Substitutions in a minibinder designed against a Pseudanabaenaceae Roadblock/LAMTOR2 domain-containing protein

Target: MQNEQNLDRQIDQLVQDAPQDGVTPGITKVISAVLKAIAMQLHHSSYYILQAQDGSWLLTTLSNNNSPEVEKNVVYAYCSKTAANLERLKLGDHNLVCAETGIIEILFRLVGLKEVDSLILFDKSTDTQRGMEISRGELQGLCEKQMKKLKNTQRKLK

Starting binder: MWRRVFTRRVGSLSQREIFSLFLSEEDLEEMERNGEEVARILEELAAEAEKRFASGEGDGRVRIRR

The two are predicted to dock like this:
């Protein structure tokens, strides 16, 4: 369950951070409506992501045991800092931190990370056996659809 | 069944770089030239998107899988 006001504040921040060039803030608002729809299906407005100190995300490559040449690249997000820290310790990478990140920013960054197939969210605090999966390609497709509407309407103005 | 193979780092794109996935520089330049009309269209699209999802009356276009 989500606090819609919190999501709206995150969106306002994203719009404020956009280049102030007359059009990009508006485009960000349109994209953010898609992101908000997804975020409203989740129980938390922020999650912990494993990051390097430079802000890059940890990408995990999974292999299918039945078809080892099939790989899936995922980023994990945790609603519990405890769960994120346990994973960080299992990896043994001293340079990783658990970064609490708003879900709107998470989804926005996900759209642009072409190397990522899915975001896996552990939306219950201690349950790391069942994640919720959000496909980057499906998310990008929804954003693309909104941008296509913009381009089509713009062409009619010519 | 999926098993972890390896990990690596992936950075992020700026907002402008993300928008370039959908809009060419030519598209952006044209939008800037038509700024007033484009601003109105963007407001309408954002309002439409917000109404579509505000009540949970969805189309279920985004699927979350377990």

The binder's first strand paired with the target strand running from Trp57 to Ser63. Its three helices lay against target helices bearing Ile27, Phe108 and Leu150, and its tail reached target Glu133. All structures and binding effects described here came from computation rather than experiment.

The first mutant combined leucine 28 to phenylalanine, methionine 31 to phenylalanine and glycine 35 to alanine, and was predicted to be beneficial. In helix 2, Phe31 kept target Leu150 and added Val23 and Gln154, while Phe28 only grazed the target. Ala35, in helix 3, reached target Gly22. Broader nonpolar contact may explain the gain. This became the parent.

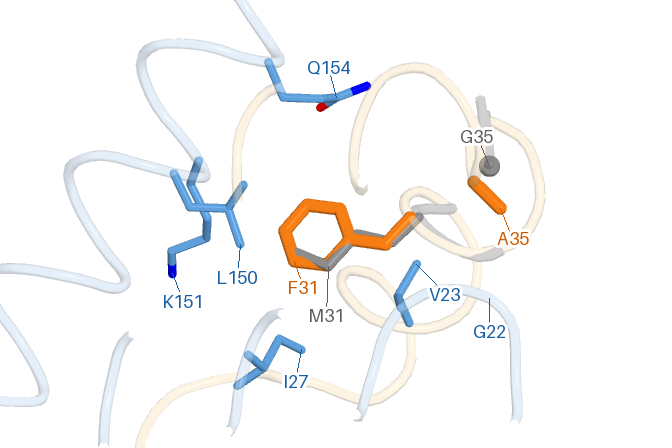
Methionine 31 to phenylalanine and glycine 35 to alanine near target Gly22, Val23, Leu150 and Gln154, with old side chains gray, new ones orange and target residues blue. These views use one predicted model apiece and draw its polar contacts as dashes; some don't hold up in repeat predictions, and the text doesn't count them.

Arginine 3 to glutamate, leucine 21 to glutamate and arginine 63 to isoleucine were together predicted to be neutral. Strand position 3 kept its backbone bond. Glu21 exchanged target Val111 for a salt bridge with Lys114, while tail residue Ile63 exchanged a bridge with target Glu138 for packing that included Ile38 and Leu139. These trades may have cancelled.

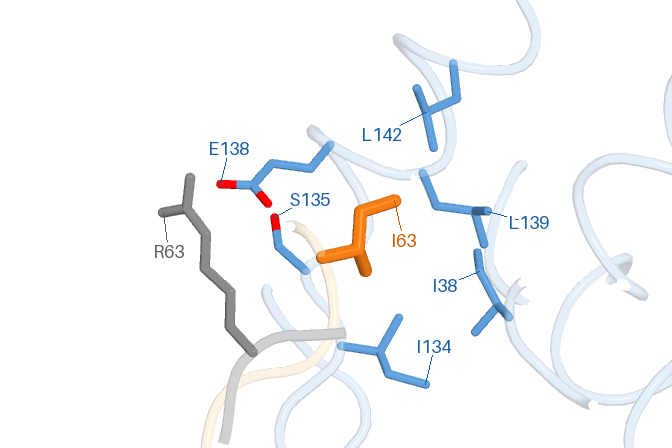
Arginine 63 to isoleucine near target Ile38, Glu138 and Leu139, with the old binder superimposed on the new pose.

Methionine 1 to leucine with valine 10 to asparagine was predicted to be deleterious. Terminal Leu1 stayed bonded to target Asn65. At the strand's end, Asn10 hydrogen-bonded to target Glu115 but lost side-chain contact with Trp57 and Leu113, suggesting that this greasy patch suited a polar group poorly.

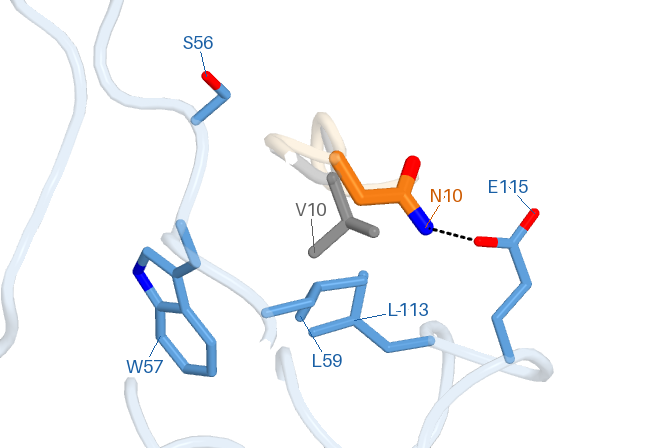
Valine 10 to asparagine near target Trp57, Leu113 and Glu115.

Methionine 1 to histidine, isoleucine 18 to valine and leucine 23 to alanine made a mutant predicted to be harmful. His1 retained the backbone bond. In helix 1, Val18 lost target Val111, and Ala23, just beyond, lost Met147 and Lys151. The shorter side chains probably left hydrophobic surface uncovered.

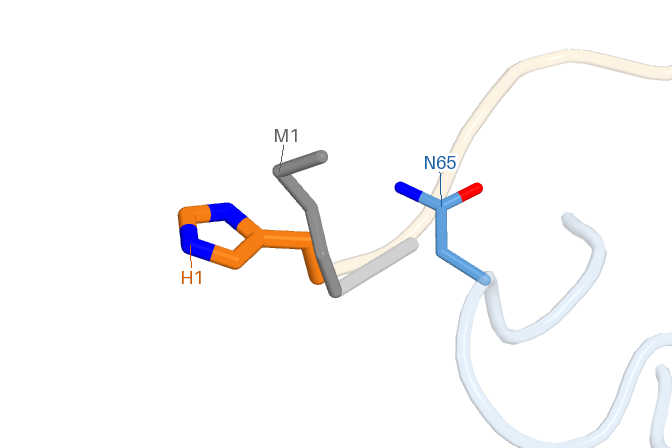
Methionine 1 to histidine beside target Asn65.

Arginine 4 to lysine, valine 10 to tyrosine and leucine 42 to valine were predicted to be deleterious. Lys4 preserved the strand's salt bridge with target Glu87. Tyr10 lost side-chain contact with target Trp57, and Val42, in helix 3, lost Ile27. Neither loss clearly explained the outcome.

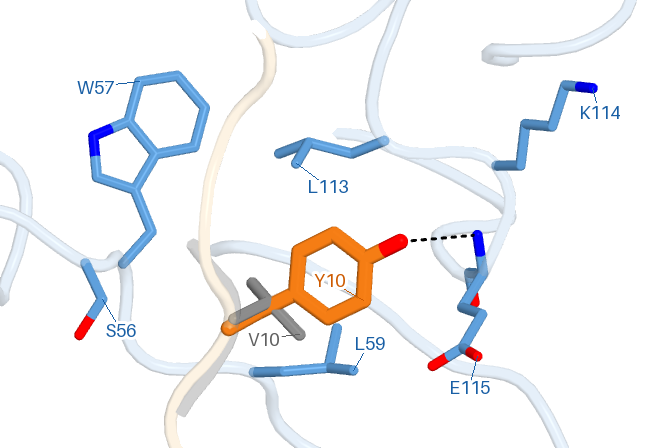
Valine 10 to tyrosine near target Trp57, Leu59 and Leu113.

Arginine 9 to proline with alanine 46 to phenylalanine was predicted to be helpful. Pro9 gave up a salt bridge with target Asp93 and barely met the target, though its ring may have stiffened the strand's end. Phe46 extended helix 3's contacts from target Lys29 and Val30 to Ala33. Both were carried into the new parent.

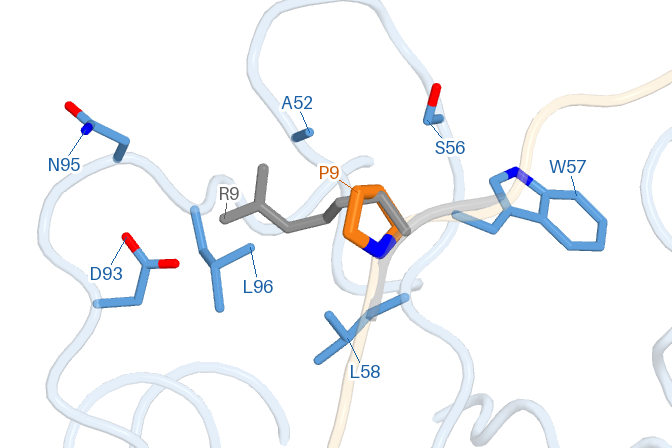
Arginine 9 to proline near target Ala52, Trp57 and Asp93.

Glutamate 32 to aspartate with arginine 66 to phenylalanine was predicted to be harmful. Asp32, in helix 2, drew away from target Asp21, and terminal Phe66 rested against target Arg130. Both relieved like-charge pairings, so the contacts did not explain the result; aspartate's weaker helix preference may have contributed.

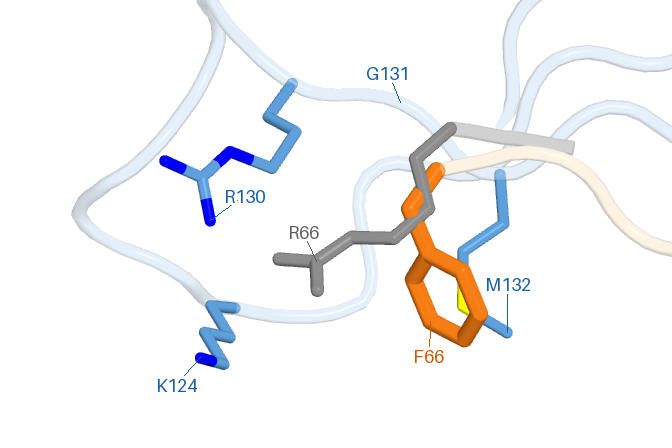
Arginine 66 to phenylalanine near target Lys124 and Arg130.

Phenylalanine 6 to tyrosine with threonine 7 to serine was predicted to be harmless. Tyr6 kept the backbone bond to target Thr61, and Ser7 replaced packing against target Thr60 with a hydrogen bond. The strand pairing apparently tolerated these conservative substitutions.

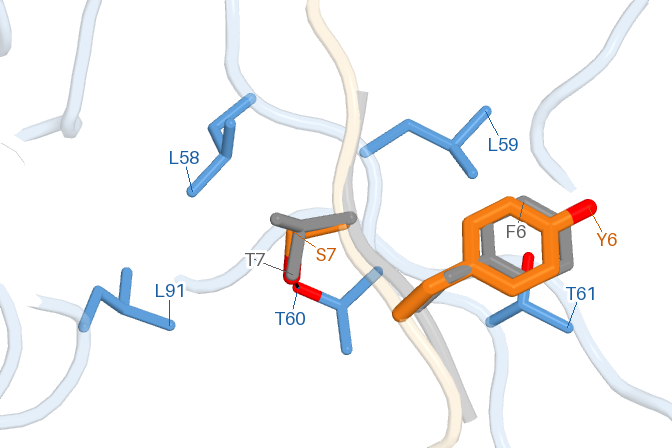
Phenylalanine 6 to tyrosine and threonine 7 to serine near target Leu58, Thr60 and Thr61.

Arginine 4 to threonine, phenylalanine 22 to isoleucine and aspartate 27 to tyrosine were predicted to be strongly deleterious. Thr4 and, in helix 2, Tyr27 forfeited salt bridges with target Glu87 and Lys151, respectively. Ile22, in helix 1, no longer reached target Val111 or Gln140. Losses across several regions probably added up.

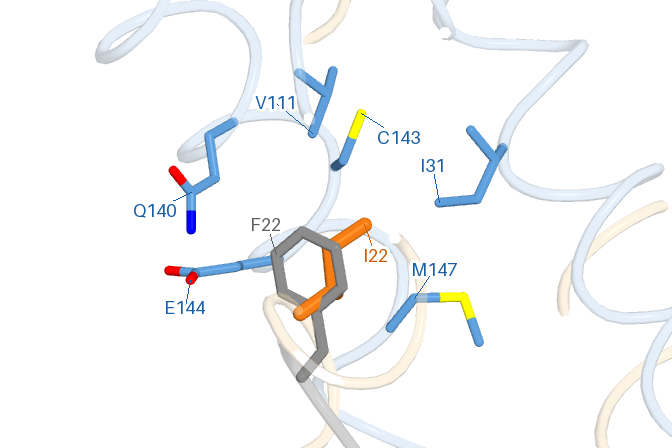
Phenylalanine 22 to isoleucine near target Val111, Gln140 and Met147.

Phenylalanine 6 to leucine, valine 10 to arginine and glutamate 48 to isoleucine were predicted to be harmful. Leu6 lost the backbone bond to target Thr61. Arg10 formed a salt bridge with target Glu115 but abandoned Leu59 and Leu113, apparently a poor exchange. Position 48, in helix 3, had little contact in either form.

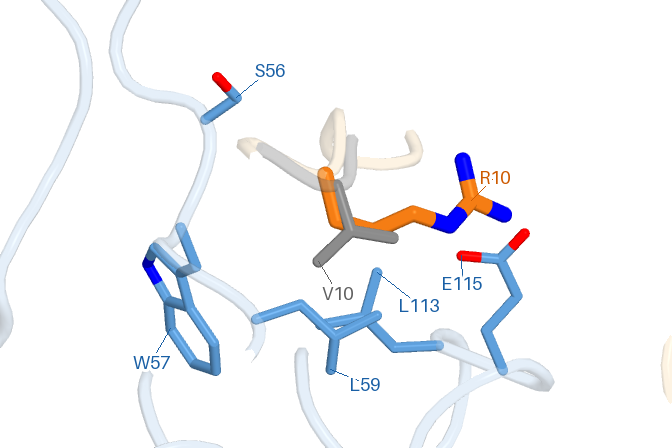
Valine 10 to arginine near target Leu59, Leu113 and Glu115.

Valine 10 to leucine with leucine 42 to alanine was predicted to be neutral. Leu10 lost side-chain contact with target Trp57 but still covered Leu59 and Leu113. Ala42 kept target Gly26 while releasing Ile27, Val30 and Leu150, so bulk there seemed dispensable in this pairing.

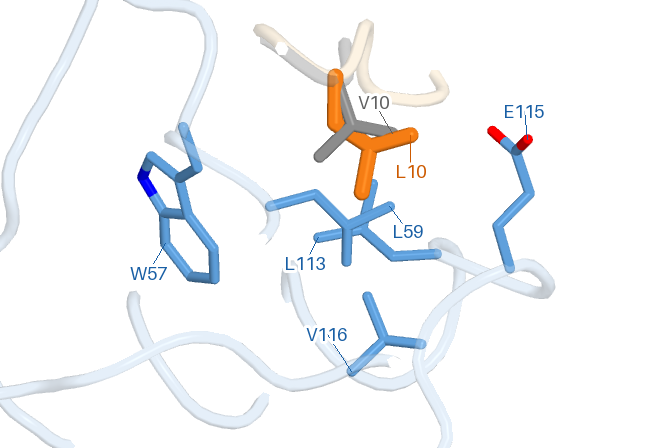
Valine 10 to leucine near target Trp57, Leu59 and Leu113.

Valine 10 to isoleucine, isoleucine 18 to phenylalanine and arginine 65 to methionine were predicted to be deleterious. Ile10 kept its hydrophobic partners. Phe18 reached target Ile31, but binder Gln15 and Phe19 lost target Phe108, possibly through crowding. In the tail, Met65 lost both the salt bridge and the backbone bond with target Glu133, bonding to Gly131 instead.

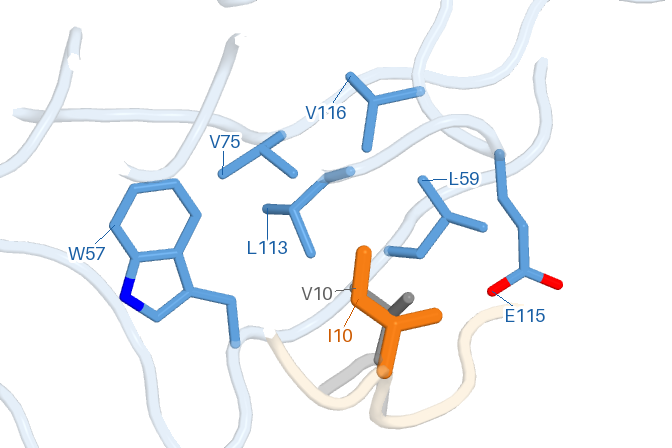
Valine 10 to isoleucine near target Trp57, Leu59 and Leu113.

Phenylalanine 28 to methionine, glutamate 32 to aspartate and glutamate 50 to aspartate were predicted to be very harmful. Met28 settled against target Ile27, and Asp32 again withdrew from target Asp21. Asp50, in helix 3, paired with target Lys36 but approached the like-charged Glu4. These contacts hardly explained so large an effect; the aspartates may have weakened their helices.

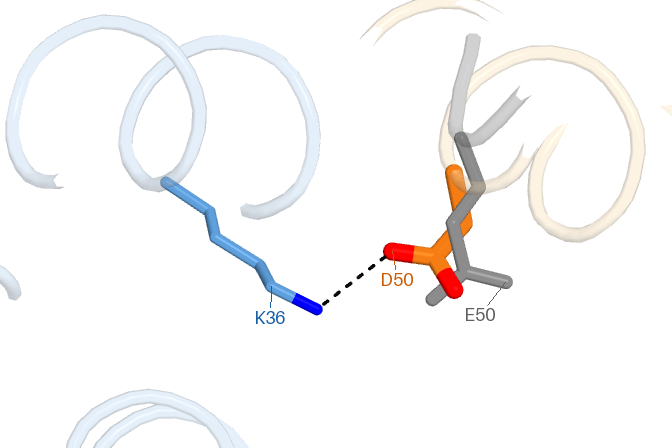
Glutamate 50 to aspartate beside target Lys36.

Arginine 8 to isoleucine with valine 10 to tyrosine was predicted to be deleterious. Both kept their strand pairing, but Ile8 could not form the salt bridge with target Glu115. Tyr10 bonded to that residue's backbone, which apparently did not compensate.

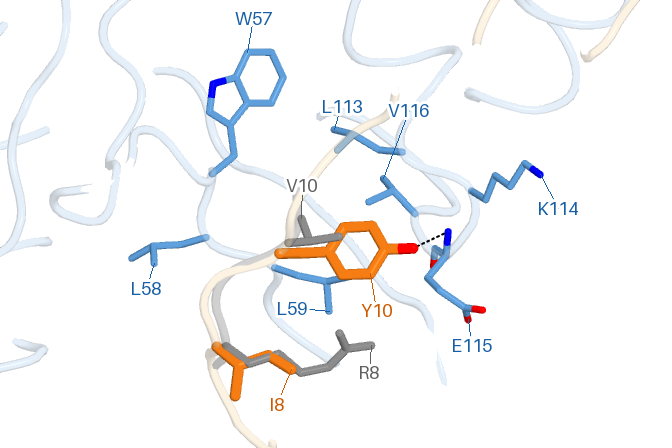
Arginine 8 to isoleucine and valine 10 to tyrosine near target Trp57, Leu59 and Glu115.

Valine 10 to leucine, phenylalanine 19 to alanine and leucine 42 to alanine were predicted to be beneficial. Leu10 and Ala42 behaved as in their earlier neutral pairing, which pointed to Ala19 as the difference in this background. It kept target Thr24 and Ile27 but released Thr28, Ile31 and Phe108. Removing the ring may have let helix 1 reseat: binder Gln15 bonded to target Thr28, and binder Arg16 paired with target Asp21. This mutant became the parent.

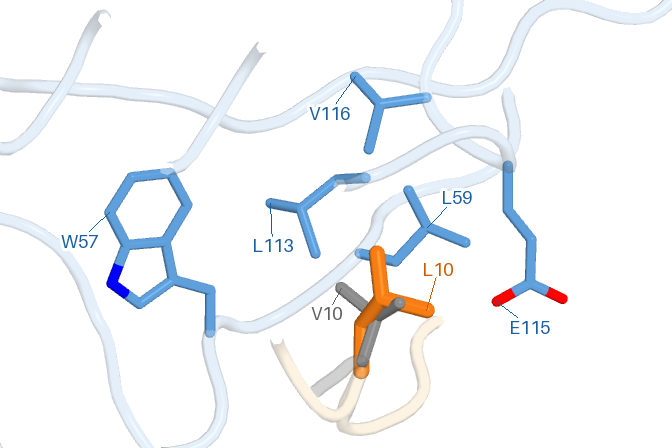
Valine 10 to leucine near target Leu59, Leu113 and Glu115.

Leucine 10 to isoleucine with valine 62 to isoleucine was predicted to be harmless. Ile10 still covered target Leu59 and Leu113. In the tail, Ile62 kept target Ile38 and exchanged Ile134 for Glu138, Leu139 and Leu142. Similar aliphatic side chains seemed interchangeable here, and the parent was retained.

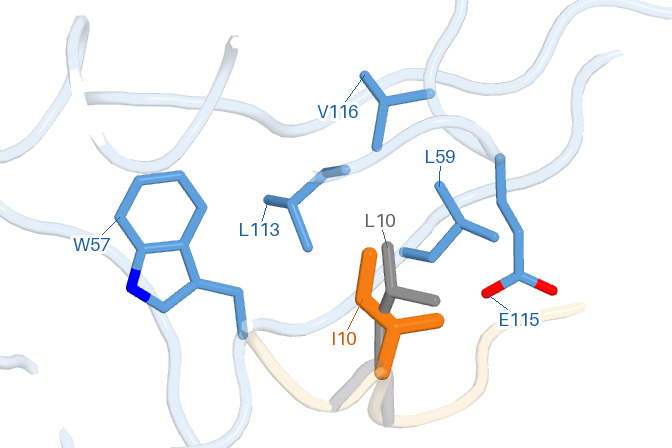
Leucine 10 to isoleucine near target Leu59 and Leu113.

The best design carried Pro9, Leu10, Ala19, Phe28, Phe31, Ala35, Ala42 and Phe46, and was predicted to bind far better than the starting binder.

Final binder: MWRRVFTRPLGSLSQREIASLFLSEEDFEEFERNAEEVARIAEELFAEAEKRFASGEGDGRVRIRR

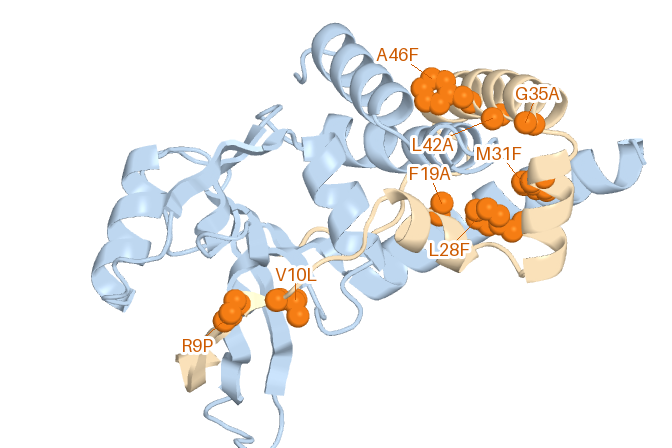
The final complex, with the target pale blue, the binder pale orange and substituted side chains as orange spheres.

Overall, the predictions favored an intact strand pairing along target Trp57 to Ser63, with an aromatic binder residue at 6, an aliphatic one at 10 and positive charges at 4 and 8 facing target Glu87 and Glu115. In and around the binder's helices they favored Ile18, Phe22 and Leu23 over target Phe108, Val111 and Met147, phenylalanines at 31 and 46, and alanine at 19, with alanine tolerated at 42. In the tail they favored keeping Arg65 opposite target Glu133. They disfavored mutants with asparagine, arginine or tyrosine at 10, trimmed side chains at 18, 22 and 23, or aspartate at 32 and 50, although each of these was tested only alongside other substitutions.